Target, pyridoxine/pyridoxamine 5'-phosphate oxidase from Mycobacterium tuberculosis: MDDDAQMVAIDKDQLARMRGEYGPEKDGCGDLDFDWLDDGWLTLLRRWLNDAQRAGVSEPNAMVLATVADGKPVTRSVLCKILDESGVAFFTSYTSAKGEQLAVTPYASATFPWYQLGRQAHVQGPVSKVSTEEIFTYWSMRPRGAQLGAWASQQSRPVGSRAQLDNQLAEVTRRFADQDQIPVPPGWGGYRIAPEIVEFWQGRENRMHNRIRVANGRLERLQP

Starting design, a 91-residue minibinder: SMEEDAEEAEEILIELLEYDMNKEEEKIYTNIDYLYYKMLASYEKIEELKASGENEKALKMFEEDFKKYLEEFEEKAEELTEMIEEDLAAQ

The site centres on a target loop from Ala177 to Pro186, polar at Asp178, Gln179 and Gln181, then nonpolar from Ile182 onward. Neighbouring helices contribute Thr132, Glu133, Phe136, Trp151, Arg175 and Phe176. Throughout, residues numbered above 100 belong to the target and the rest to the binder. All structures and outcomes here are computed predictions, and nothing has been measured.

The starting binder engages mainly through helix 2. At one end, Lys23 and Glu26 form salt bridges with target Asp178 and Arg175. In the middle, Thr30 and Asp33 rest on Pro183, Tyr34 on Phe136 and Tyr37 on Thr132 and Val184. Further along, Glu44 hydrogen bonds to Thr132. Helix 1 adds Ile14 and Leu17 against Pro186. Each design is compared with its parent, the best sequence up to that point.

Design 1 carries p.Asp33Asn and p.Leu40Val, both in helix 2, and ranks about level with the parent. Asn33 keeps the aspartate's contact with target Pro183 and its hydrogen bond to the Val184 backbone, as expected of a polar group of similar size. The shorter Val40 only grazes Thr132, where leucine sat against it. Neither mutation is kept.

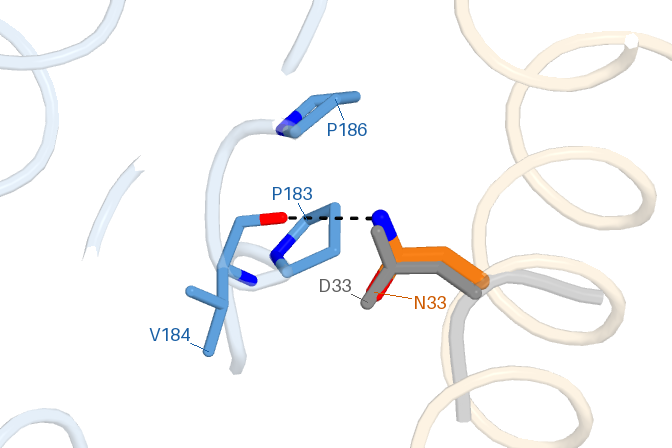
The site of p.Asp33Asn, with the old side chain in gray, the new one in orange and target Pro183, Val184 and Pro186 in blue. Only one of the repeated predictions is pictured each time, with dashes for its possible hydrogen bonds; the discussion ignores those that don't recur across predictions.

With p.Glu26Gln and p.Glu44Tyr, design 2 is a far poorer predicted binder. It cannot be placed reliably on the target, so only the old contacts offer clues. Glutamine lacks the charge that pairs Glu26 with Arg175, and a bulky tyrosine is unlikely to reproduce the hydrogen bonds from Glu44 to the side chain and backbone of Thr132. Either change to helix 2 could be responsible, and the parent stays.

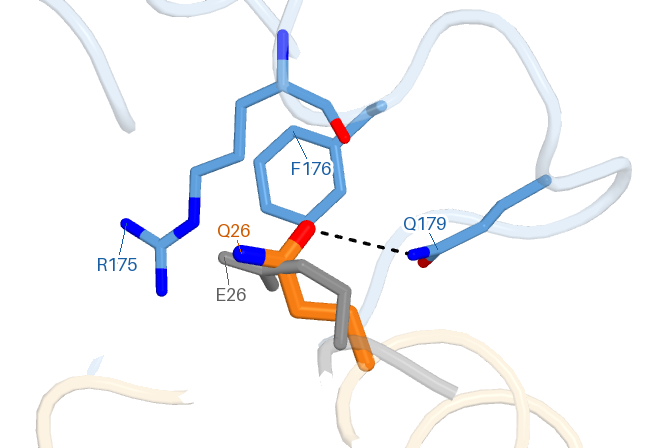
Binder p.Glu26Gln beside target Arg175, Phe176 and Gln179.

Design 3 combines p.Leu17Arg in helix 1 with p.Lys45Asn in helix 2. Predicted binding is much weaker, and no dependable arrangement of the complex emerges. In the parent, Leu17 lies against target Trp151 and Pro186, while Lys45 just reaches Glu133. A long, charged arginine may be hard to accommodate beside those nonpolar rings, though its effect cannot be separated from that of Asn45. Both are dropped.

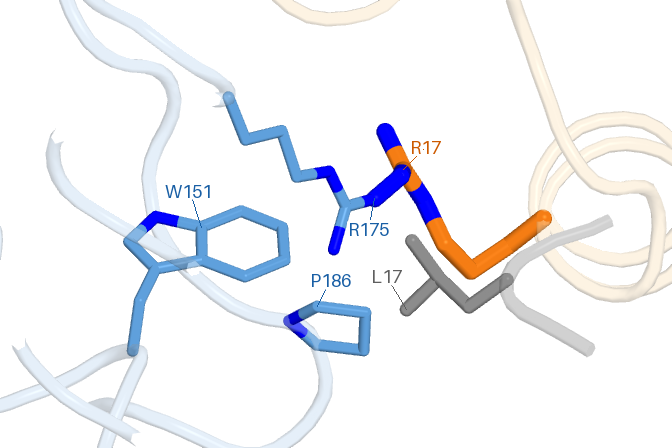
Binder p.Leu17Arg with target Trp151, Arg175 and Pro186.

Design 4 has p.Asp33Asn alone, which is predicted to be tolerated, with no real change in rank. The contact with Pro183 and the hydrogen bond to the Val184 backbone again survive, suggesting that neither needs a negative charge. Elsewhere, binder Leu13 replaces Ile14 against Pro186, and Tyr34 loses touch with Phe136. The starting sequence remains the parent.

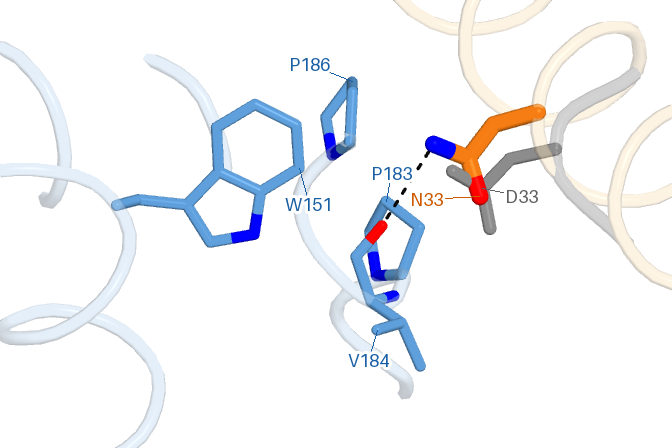
Target Trp151, Pro183, Val184 and Pro186 around binder p.Asp33Asn.

Design 5, with p.Lys27Ser and p.Tyr29Phe in helix 2, ranks far lower. Its position on the target is too uncertain for new contacts to be read. Previously, Lys27 leaned on Gln179 and Tyr29 on Trp151. Serine gives up most of lysine's reach, whereas phenylalanine keeps the ring and loses only a hydroxyl. That makes position 27 the likelier cause on chemical grounds, but neither mutation is tested alone, and neither is retained.

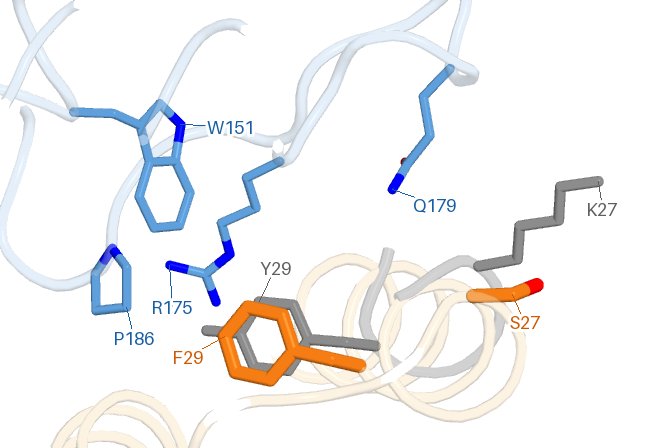
Binder p.Tyr29Phe and p.Lys27Ser with target Trp151, Arg175, Gln179 and Pro186.

In design 6, p.Asp33Tyr and p.Leu40Gln are together predicted to be severely damaging. Again there is no trustworthy model of the complex. Asp33 sits close enough to the target loop to bond with the Val184 backbone, so a tyrosine ring may simply not fit. Glutamine also puts a polar amide where Leu40 met Thr132, which could contribute. The parent is unchanged.

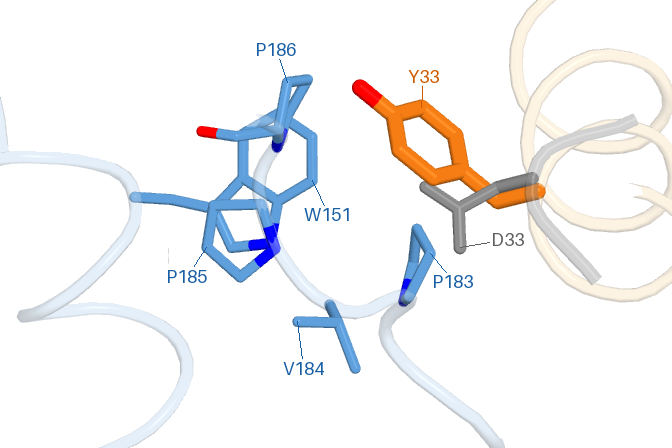
Binder p.Asp33Tyr near target Trp151 and the stretch from Pro183 to Pro186.

Design 7 makes one mutation in the middle of helix 2, p.Tyr34Phe, and predicted binding is much stronger. Tyrosine contacted only target Phe136, whereas phenylalanine also reaches Gln181 and Pro183. Removing the hydroxyl probably lets the ring settle more closely into this largely nonpolar patch. Binder Tyr29 gains contact with Pro183 and Asp33 with Val184, although Tyr37 loses its hydrogen bond to the Pro185 backbone. This design becomes the parent.

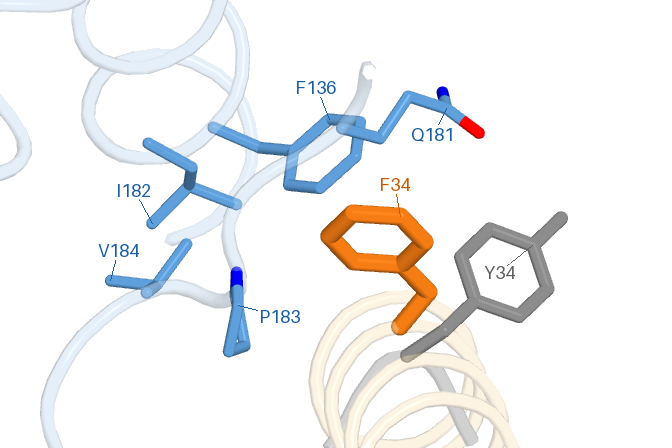
Binder p.Tyr34Phe among target Phe136, Gln181, Ile182, Pro183 and Val184.

Design 8 adds p.Leu13Tyr in helix 1 and p.Lys67Leu in helix 3, and ranks far lower than its parent. Leu13 only brushed target Pro186, while Tyr13 lies against it and hydrogen bonds to the Val184 backbone. However, Ile14 loses Pro186, and Tyr29 loses both Trp151 and Pro183, so the larger ring may be displacing its neighbours. Position 67 has no lasting target contact in either form, but an effect on the binder's fold is possible. Both mutations are discarded.

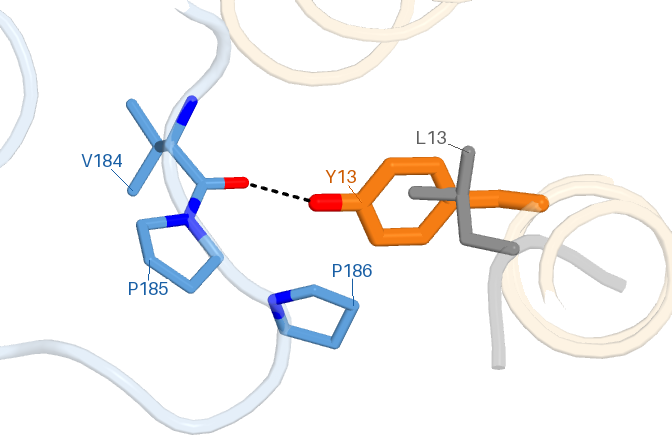
Binder p.Leu13Tyr next to target Val184, Pro185 and Pro186.

Design 9 pairs p.Glu26Tyr with p.Asp33Asn and is a better predicted binder. Tyr26 trades the salt bridge to target Arg175 for a hydrogen bond, still lies along that arginine, and now touches Phe176 too. An aromatic ring with a polar tip suits such a pair of neighbours. Asn33 keeps Pro183 and the backbone hydrogen bond, with less packing against Val184. Since p.Asp33Asn alone was neutral, Tyr26 is the more likely source of the gain, although that comparison used an earlier parent. Both are carried forward.

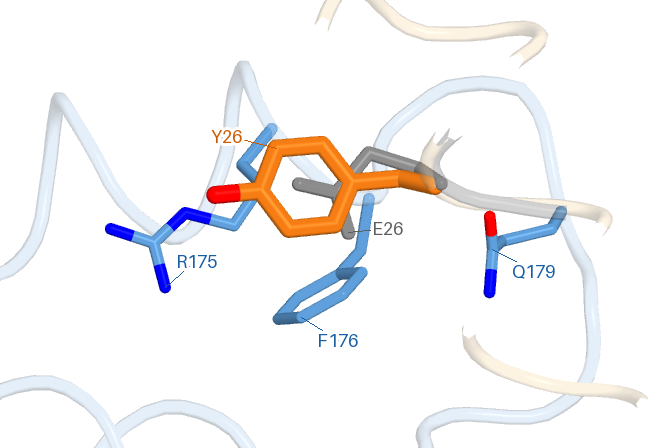
Target Arg175, Phe176 and Gln179 around binder p.Glu26Tyr.

In design 10, p.Met21Lys and p.Leu40Val are jointly predicted to be advantageous. Position 21, in the loop before helix 2, makes no persistent target contact before or after. Val40 rests on Thr132 as leucine did, and adjacent Ala41 gains contact with Glu133. These small shifts do not clearly explain the result, and p.Leu40Val brought no evident benefit in design 1. The pair enters the parent with the credit unresolved.

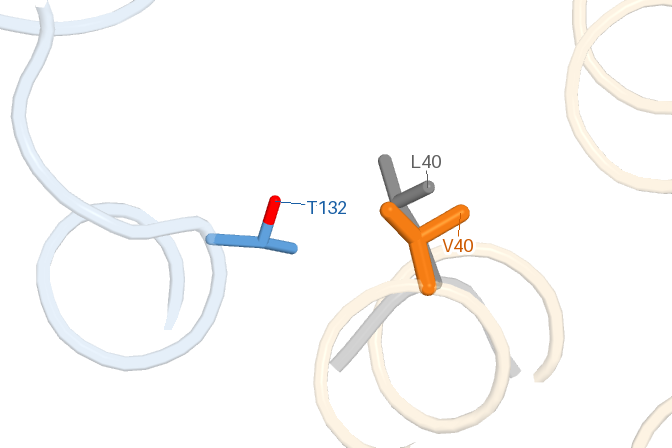
Binder p.Leu40Val beside target Thr132.

Design 11 introduces p.Lys23Arg and p.Tyr29Gly, and predicted binding is slightly weaker. Arg23 preserves the salt bridge to target Asp178 and adds a hydrogen bond to the Arg174 backbone. Gly29 gives up the ring's contact with Pro183, and glycine tends to loosen helices. That may explain why Tyr26 loses Phe176 and its hydrogen bond to Arg175, and why Lys45 loses the salt bridge to Glu133 that it has in the parent. Neither mutation is adopted.

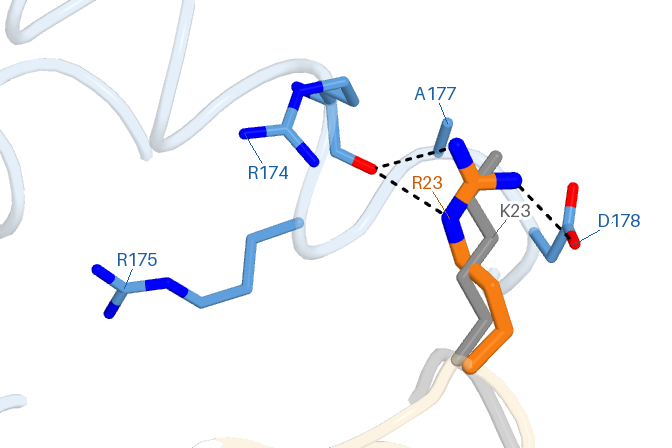
Binder p.Lys23Arg with target Arg174, Arg175, Ala177 and Asp178.

The single mutation in design 12, p.Asn31Lys, leaves the ranking essentially unchanged. Although it lies in helix 2, neither side chain engages the target steadily, which probably accounts for the tolerance. Binder Lys45 gains some packing against Glu133 without apparent benefit, and the parent stands.

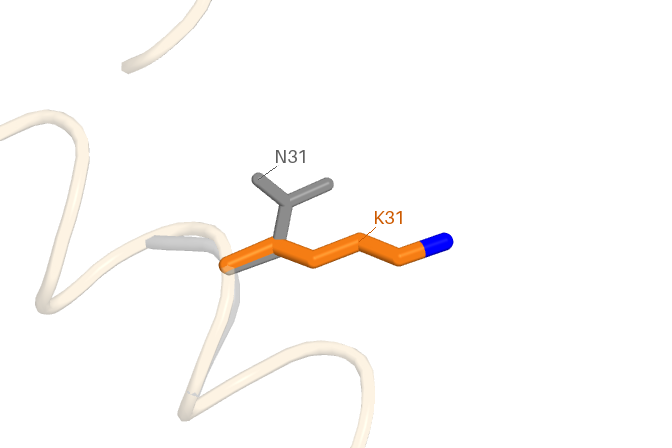
Binder p.Asn31Lys, with no target residue near enough to show.

Design 13 has p.Leu17Ala and p.Ser42Thr, and is about as good a predicted binder as the parent. Ala17 loses target Trp151 and scarcely reaches Pro186, while Tyr29 picks up contact with Trp151, perhaps compensating. Position 42 in helix 2 stays out of the interface. The leucine therefore looks dispensable here, suggesting that design 3 suffered from the arginine or from Asn45 more than from lost leucine contacts. The parent is kept.

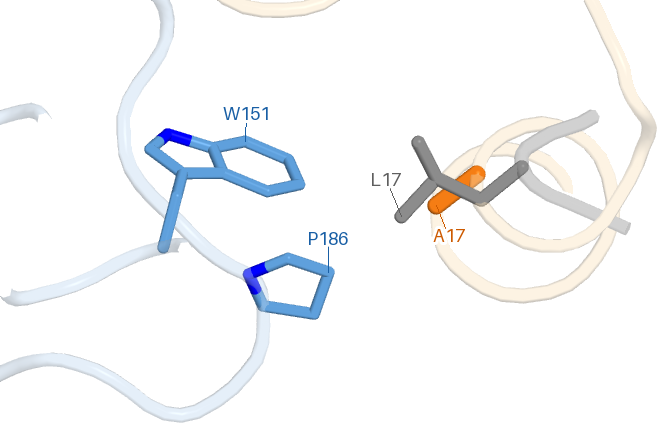
Binder p.Leu17Ala with target Trp151 and Pro186.

Design 14, carrying p.Tyr37Met and p.Lys45Arg in helix 2, ranks lower. Met37 still meets target Thr132 and Val184 but misses Phe136, which the tyrosine ring reached. Arg45 keeps the positive charge yet fails to hold the salt bridge to Glu133. Toward the other end of the helix, Tyr26 also loses Phe176. Either mutation could account for the decline, and both are left out.

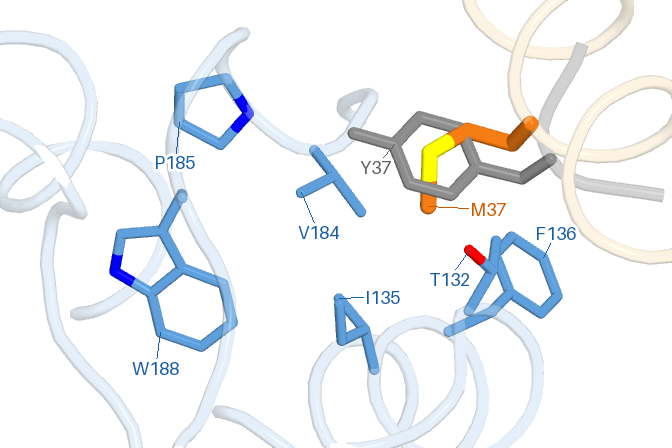
Binder p.Tyr37Met among target Thr132, Ile135, Phe136, Val184, Pro185 and Trp188.

The best sequence overall is design 10: SMEEDAEEAEEILIELLEYDKNKEEYKIYTNINFLYYKMVASYEKIEELKASGENEKALKMFEEDFKKYLEEFEEKAEELTEMIEEDLAAQ

It carries p.Met21Lys, p.Glu26Tyr, p.Asp33Asn, p.Tyr34Phe and p.Leu40Val. It ranks far higher than the start, and its interface is predicted with confidence.

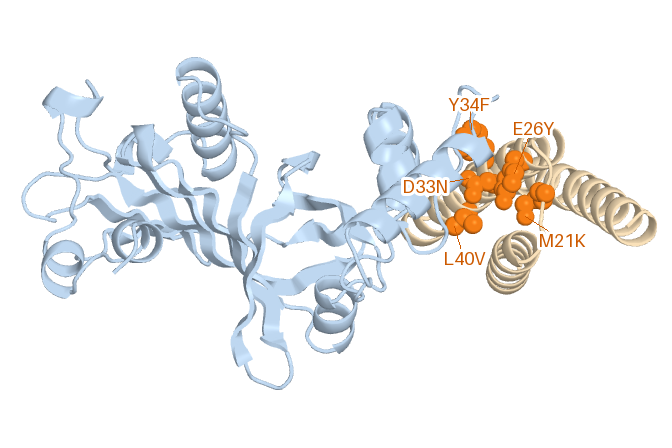
The final complex, with the target in pale blue, the binder in pale orange and side chains that differ from the start as orange spheres.

For this target, the predictions favor a helix with an aromatic centre and polar contacts at both ends. The clearest preference is for phenylalanine over tyrosine at binder position 34, against target Phe136, Gln181, Ile182 and Pro183. Paired mutations also support tyrosine at 26, meeting Arg175 and Phe176, and at 37, spanning Thr132, Phe136 and Val184. Position 33 suits a compact polar residue, aspartate or asparagine, that bonds to the Val184 backbone, and position 40 takes valine or leucine against Thr132. The favored design also keeps Lys23 on Asp178, Lys27 and Thr30 on Gln179, Glu44 on Thr132 and Lys45 on Glu133. There is some latitude at positions 31 and 42, and alanine appears acceptable at 17.

The predictions disfavor designs with tyrosine at 13, 33 or 44, arginine at 17, serine at 27, glutamine at 40 or methionine at 37, and mildly disfavor one with glycine at 29. Each of these comes with a second mutation, so none is individually established as harmful. Taken together, they suggest covering the patch around target Phe136 and Pro183 with well-fitting rings, without crowding the loop backbone or stripping away the flanking polar contacts.